# Mutating a minibinder against a PqqD family protein

The target is a PqqD family protein from Alphaproteobacteria.

Target sequence: MVERSVGPSATVVRNDEVLAAVVDGELVLMSVEQGLYFGLDPIGADIWRRMETAVRVSDLCACLVADYDGDPMQIERDVLDLLGRMADRKLVSVTE

Starting binder: NFLFELFEMLREKGLNEKEAIKAILKILKAMLKAEREKDKKRSGWMFEGKANNRENQEKLLKIYKKVLKEIKEKRKKEKKKQ

This is the structural model for those sequences.
Amino acid sequence: MVERSVGPSATVVRNDEVLAAVVDGELVLMSVEQGLYFGLDPIGADIWRRMETAVRVSDLCACLVADYDGDPMQIERDVLDLLGRMADRKLVSVTE
Amino acid sequence: NFLFELFEMLREKGLNEKEAIKAILKILKAMLKAEREKDKKRSGWMFEGKANNRENQEKLLKIYKKVLKEIKEKRKKEKKKQ
Repeated sequence: MVERSVGPSATVVRNDEVLAAVVDGELVLMSVEQGLYFGLDPIGADIWRRMETAVRVSDLCACLVADYDGDPMQIERDVLDLLGRMADRKLVSVTE
Repeated sequence: NFLFELFEMLREKGLNEKEAIKAILKILKAMLKAEREKDKKRSGWMFEGKANNRENQEKLLKIYKKVLKEIKEKRKKEKKKQ
């Protein structure tokens, strides 16, 4: 299972079965099935919101590069890493 | 499953489904804050916690008691206004 990676050509959408709420300005997620909970900082929460409908990963990265000050290549790496972690935890669905 | 156990405990204290879910999310927020302060390294844009870990269950129960006390005090204040 080392091959769980999300590439730029993939399409992602957040899993509707994940319970989520904004609490004191931070996004909290929980998966009752897995007994897991997650906290997303403002950028992670923004990415979560952008995946309400299916979005191509390359398009998501382009939007974040346009909206945030930072190295475009580092932003892409961080997004791919986050999406891989989310996919591993069933927080998102990935279509290649 | 400890998240489900917390839900049942809150329901037994008189919270409806919406109230119980909201209370659990508040408990988890407080837990996440405490865990971040202990872990000085960033976990990127997402931090993960495990509710079924025994040490975490003990901490979650402490926070549960604090949140429940706040809910009971809020209800007393609302009754006084009537």

All structures and changes in binding described here are computed predictions, not measurements.

## 1. N1L + I21T

Following N1L + I21T, the complex is predicted to be far less stable than with the starting binder, which remains the reference. The binder's terminal N1 hydrogen-bonds to the backbone of target V32. Leucine cannot do that with its side chain and instead rests against target V32 and E33. In binder helix 2, I21 grazes target M30, while threonine finds no steady partner. Binder L3 also loses target V32, and binder L25 loses target M30. Either mutation could be responsible.

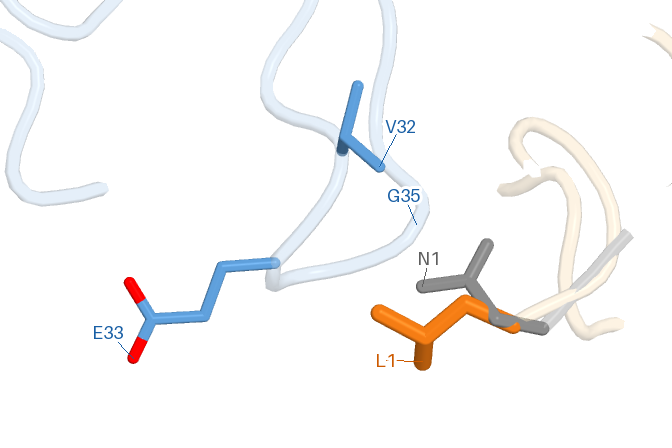
N1L beside target V32, E33 and G35, with the old side chain in gray, the new one in orange and target residues in blue. The close-ups each come from a single predicted structure, whose polar contacts are dashed; the description keeps to bonds found in a majority of the models.

## 2. F4E

When F4E is applied, predicted binding stays about the same, so the reference is kept. F4, in binder helix 1, only brushes target V32. Glutamate sits against that valine more fully, while binder E35 stops packing against target Y37. The phenylalanine probably contributes little to the interface.

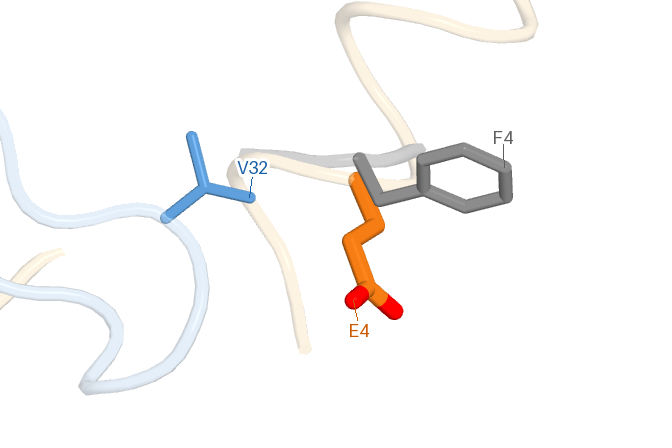
F4E next to target V32.

## 3. E48Y

The predicted consequence of E48Y for complex formation is a loss, and the mutation is dropped. E48, on the binder's strand, lies against target F38 and forms a salt bridge with target R89. Tyrosine keeps both neighbors and adds target L36, but trades the salt bridge for a hydrogen bond.

Farther away, binder K29 and R36 lose their salt bridges to target E26, and K29 pairs with target D24 instead. The extra packing apparently fails to pay for the disturbed charge pairs.

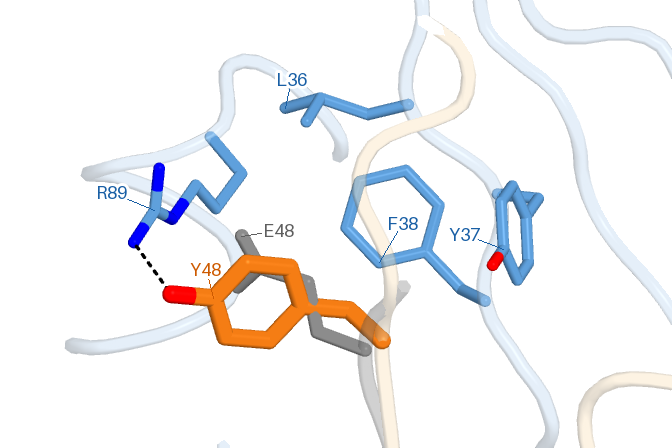
E48Y with target L36, Y37, F38 and R89.

## 4. L32H

Following L32H, the modelled complex is much less stable, and the reference stands. L32 extends from binder helix 2 onto a largely nonpolar patch made of target V28, Y37, F38 and G39. The variant cannot be placed reliably on the target, so its new contacts are unknown. A plausible explanation is that a flat, polar imidazole is a poor substitute for leucine on this patch.

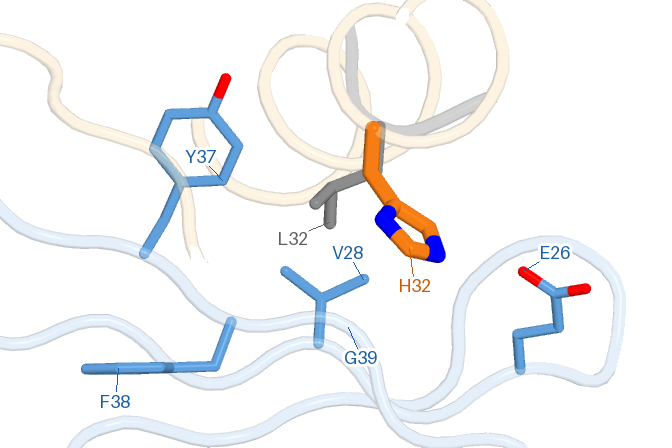
L32H among target E26, V28, Y37, F38 and G39.

## 5. L3R + S43W

With L3R + S43W applied, binding is expected to weaken sharply, and neither mutation is kept. L3, in binder helix 1, nestles against target M30, V32 and G35. S43, in a binder loop, hydrogen-bonds through its backbone to target R85. The variant has no dependable bound structure. A charge on a hydrophobic contact could be the problem, but so could a bulky indole in the loop.

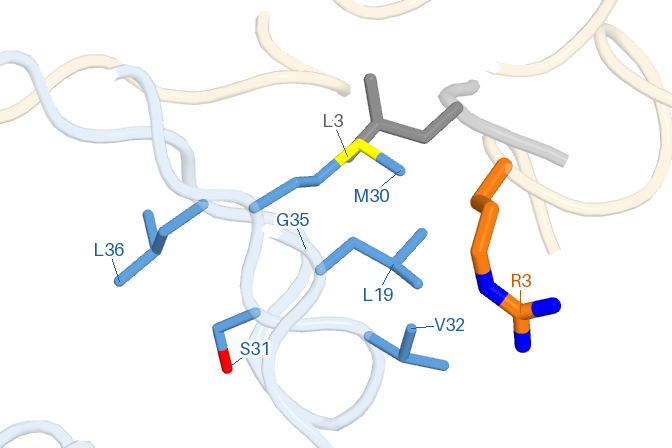
L3R near target M30, V32 and G35.

## 6. L28I + N56A

For L28I + N56A, the computed result is a large loss in binding, leaving the reference unchanged. L28, in binder helix 2, spans target M30 and Y37. Isoleucine keeps Y37 but exchanges M30 for target V28. In binder helix 3, N56A removes a faint contact with target Y37.

Binder N1 gains target G35, but binder L3, L25 and E35 lose their packing against target V32, M30 and Y37, respectively. Isoleucine's branch near the backbone may shift how the helix sits, although its effect cannot be separated from that of N56A.

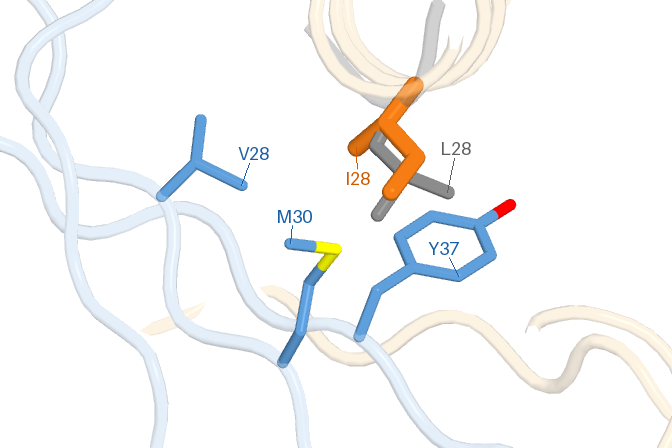
L28I with target V28, M30 and Y37.

## 7. W45R

Following W45R, the complex is predicted to be about equally stable, so tryptophan stays. In the binder loop before the strand, W45 contacts target D41, I43, I47, D78, V79 and L82. Arginine keeps the backbone hydrogen bond to target D41, gives up target I47 and V79, and forms salt bridges with target D41 and D78. Because this site offers both nonpolar and acidic residues, charge pairing may compensate for the lost packing.

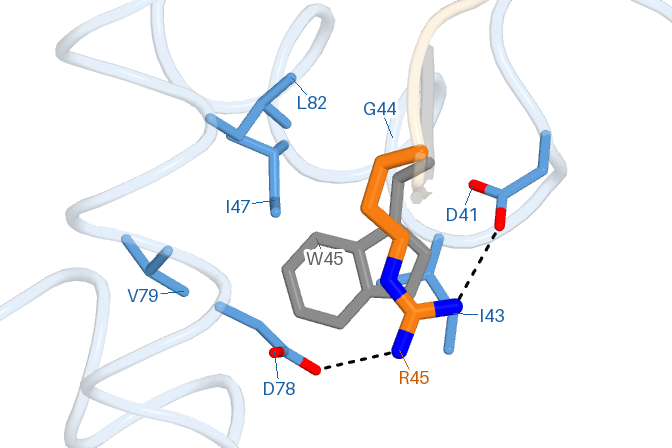
W45R among target D41, I43, I47, D78, V79 and L82.

## 8. K29R + F47H

When K29R + F47H is applied, binding is predicted to strengthen, and this variant becomes the reference. In binder helix 2, R29 does what lysine did, lying along target V23, E26 and V28 and forming a salt bridge with E26. On the binder strand, H47 retains the backbone hydrogen bond to target G39.

These unchanged contacts do not explain the gain. Arginine may pair better with the carboxylate, or histidine may better suit a position with no side-chain packing against the target. Neither can be credited alone.

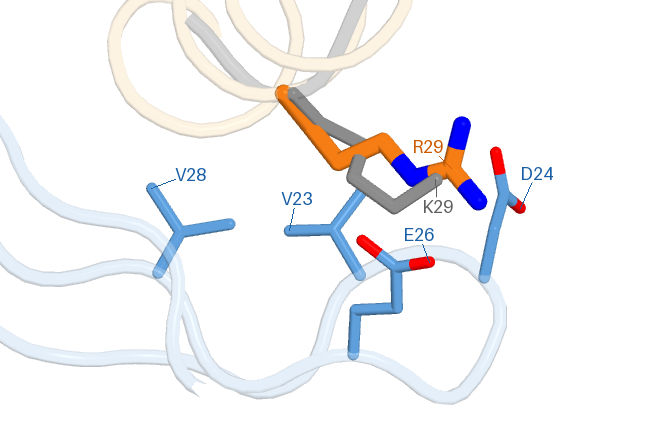
K29R beside target V23, D24, E26 and V28.

## 9. W45L

W45L makes essentially no difference to predicted complex formation and is not carried forward. Leucine preserves the binder loop's backbone hydrogen bond with target D41 and still touches target I43, D78 and L82, but no longer reaches target I47 or V79. Since both arginine and leucine are tolerated, the backbone bond and partial coverage of this site may be enough.

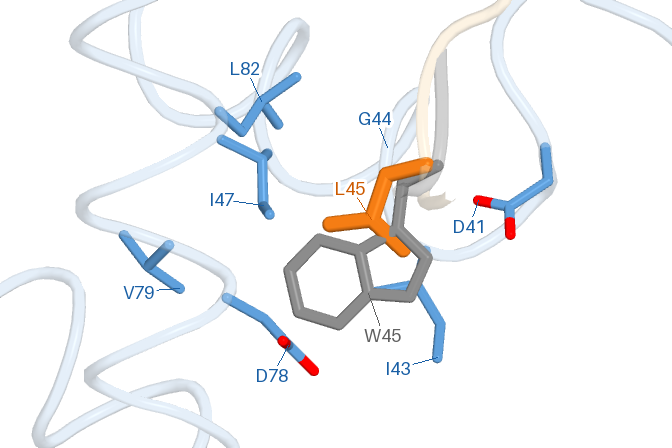
W45L among target D41, I43, I47, D78, V79 and L82.

## 10. G49N + K50D

Following G49N + K50D, the computed complex is far less stable, and both mutations are discarded. On the binder strand, G49 pairs backbone to backbone with target Y37. Asparagine keeps that bond and adds a side chain against the tyrosine, while binder E35 loses its packing there. Binder D50 touches target L36 just as lysine did. Crowding around target Y37 is a reasonable suspect, but the charge reversal could also contribute.

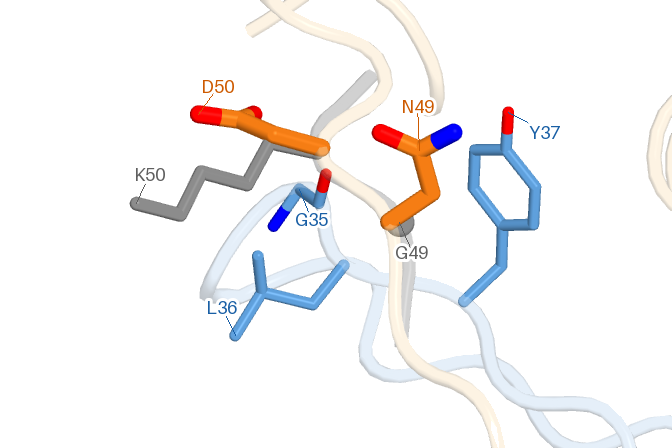
G49N + K50D alongside target G35, L36 and Y37.

## 11. I21V + E48M

With I21V + E48M applied, binding is expected to stay roughly unchanged, so the reference holds. In that reference, binder I21 touches target L19, and valine does the same. On the binder strand, M48 loses the salt bridge to target R89 but still lies against target F38 and R89, and it adds target L36. Flexible, nonpolar packing may replace the charge pair, assuming I21V is not masking a cost.

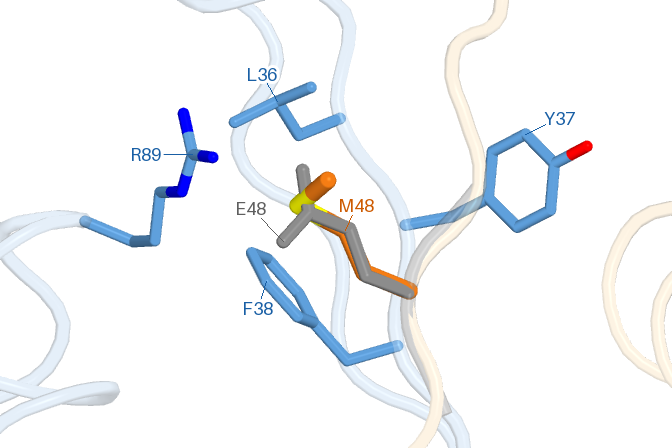
E48M with target L36, Y37, F38 and R89.

## 12. E48Q

The predicted effect of E48Q is a loss in binding, so glutamate stays. Glutamine has nearly the same shape but no charge. It keeps target F38 and loses both the salt bridge and the packing with target R89.

Taken together, the variants at binder position 48 suggest that engaging R89 matters, whether by charge or by methionine's broader packing. Tyrosine also reaches R89, but its disruption of salt bridges elsewhere may outweigh that.

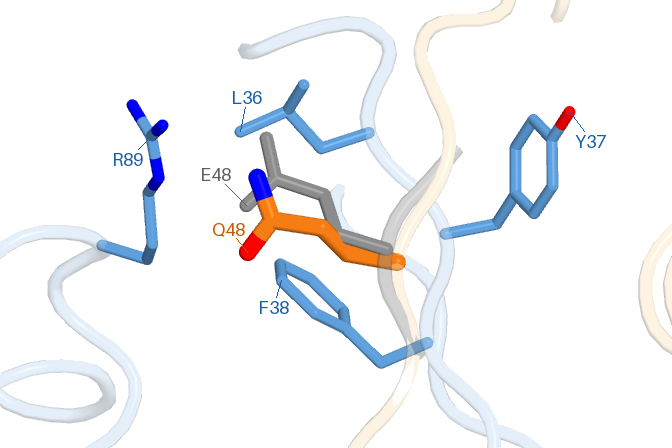
E48Q with target L36, Y37, F38 and R89.

## 13. L32M + G49M

Following L32M + G49M, predicted stability of the complex falls steeply, and the reference is retained. Binder L32 and G49 both meet target Y37, the leucine by packing from helix 2 and the glycine through the strand backbone. No trustworthy binding geometry emerges for the methionines. Longer side chains may overfill this region, but there are no new contacts to confirm that or to divide the blame.

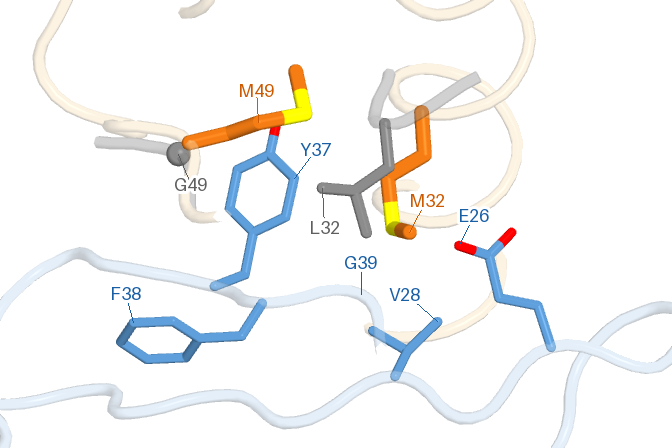
L32M + G49M near target V28, Y37, F38 and G39.

## 14. L25F

When L25F is applied, the modelled interaction strengthens, making this the new reference, with K29R + F47H retained. L25, in binder helix 2, covers target A21, V28 and M30. Phenylalanine keeps those and extends to target L19 and A20, so the larger ring probably fills this hydrophobic surface better. The gain comes even though binder I21 loses target L19 and binder K50 now sits near the similarly charged target R89.

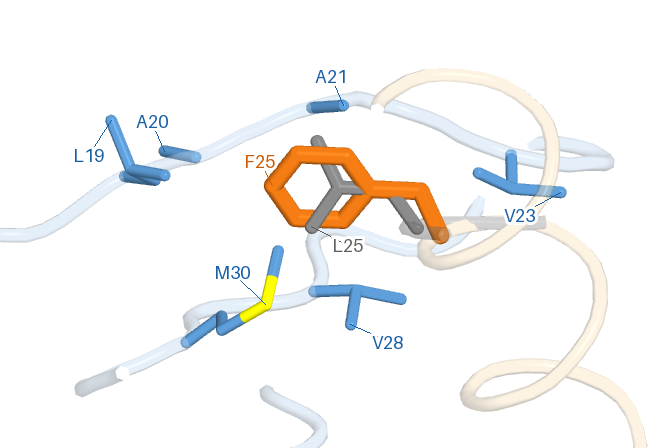
L25F with target L19, A20, A21, V28 and M30.

## 15. L28Y

For L28Y, the predicted consequence is a large loss in binding, and leucine is kept. Tyrosine contacts the same target residues, M30 and Y37, but its surroundings change. Binder L3 loses target M30 and G35, and binder E35 loses its hydrogen bond to target Y37. New packing of binder N1 on target V32 and binder A51 on target G35 evidently does not compensate. Along with the isoleucine variant, this suggests a space fitted to leucine's size and shape.

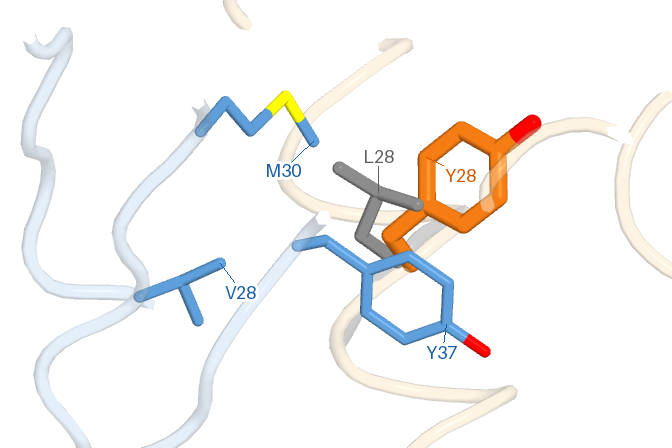
L28Y with target V28, M30 and Y37.

## 16. L3F + G49V

Following L3F + G49V, the complex is expected to be much less stable, so neither mutation is adopted. In binder helix 1, F3 keeps target M30, V32 and G35 and adds target L36 and Y37. Binder V49 retains its backbone bond to Y37 and now also presses against that residue.

Binder L28 gains target V28, binder A51 gains target G35, and binder K50 is no longer close to target R89. However, binder E35 loses both its hydrogen bond and its packing with target Y37, which may matter more than all the additions.

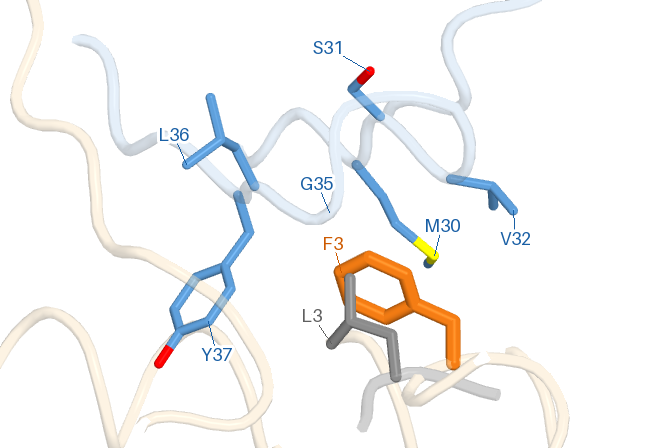
L3F among target M30, V32, G35, L36 and Y37.

## 17. G49V

When G49V is applied alone, predicted binding weakens greatly, and glycine stays. The backbone bond survives, but valine again pushes against target Y37, and binder E35 again loses its hydrogen bond and packing there. Binder L3 also loses target V32.

G49V is therefore sufficient for a large loss, while the effect of L3F alone remains unknown. Variants carrying asparagine, methionine or valine here all fare badly, probably because target Y37 needs the room that glycine leaves.

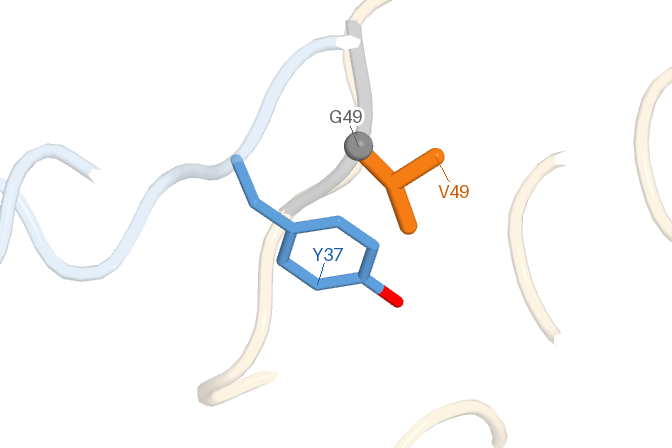
G49V next to target Y37.

## The resulting design and what the target favors

The best design carries L25F + K29R + F47H. It is predicted to bind far better than the starting binder, and its interface is modelled with confidence.

Final sequence: NFLFELFEMLREKGLNEKEAIKAIFKILRAMLKAEREKDKKRSGWMHEGKANNRENQEKLLKIYKKVLKEIKEKRKKEKKKQ

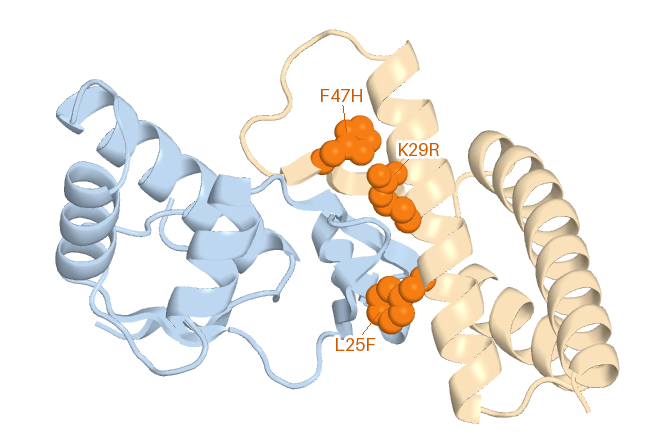
The whole final complex, with the target in pale blue, the binder in pale orange and the side chains of L25F, K29R and F47H as orange spheres.

The predictions favor a binder that combines strand pairing with a hydrophobic helix face. Binder H47, G49 and A51 form backbone hydrogen bonds with target G39, Y37 and G35. Binder M46, which no variant tests, sits among target F38, L40, L82, M86 and L91. On binder helix 2, the preferred residues are phenylalanine at 25, covering the surface around target A21 and M30, and leucine at 28 and 32, beside target Y37. Binder L3 extends that nonpolar contact to target V32.

Around this core, the models favor binder R29 pairing with target E26, although its benefit is seen only together with H47. Binder position 48 does well with glutamate facing target R89, and methionine is a possible alternative, whereas glutamine and tyrosine do worse. Binder position 45 is more forgiving, accepting tryptophan, arginine or leucine.

The predictions argue against any of the tested side chains at binder position 49, a bulky ring at 28 and a polar ring at 32. Added contacts are a poor trade when they appear to crowd target Y37 and separate it from binder E35.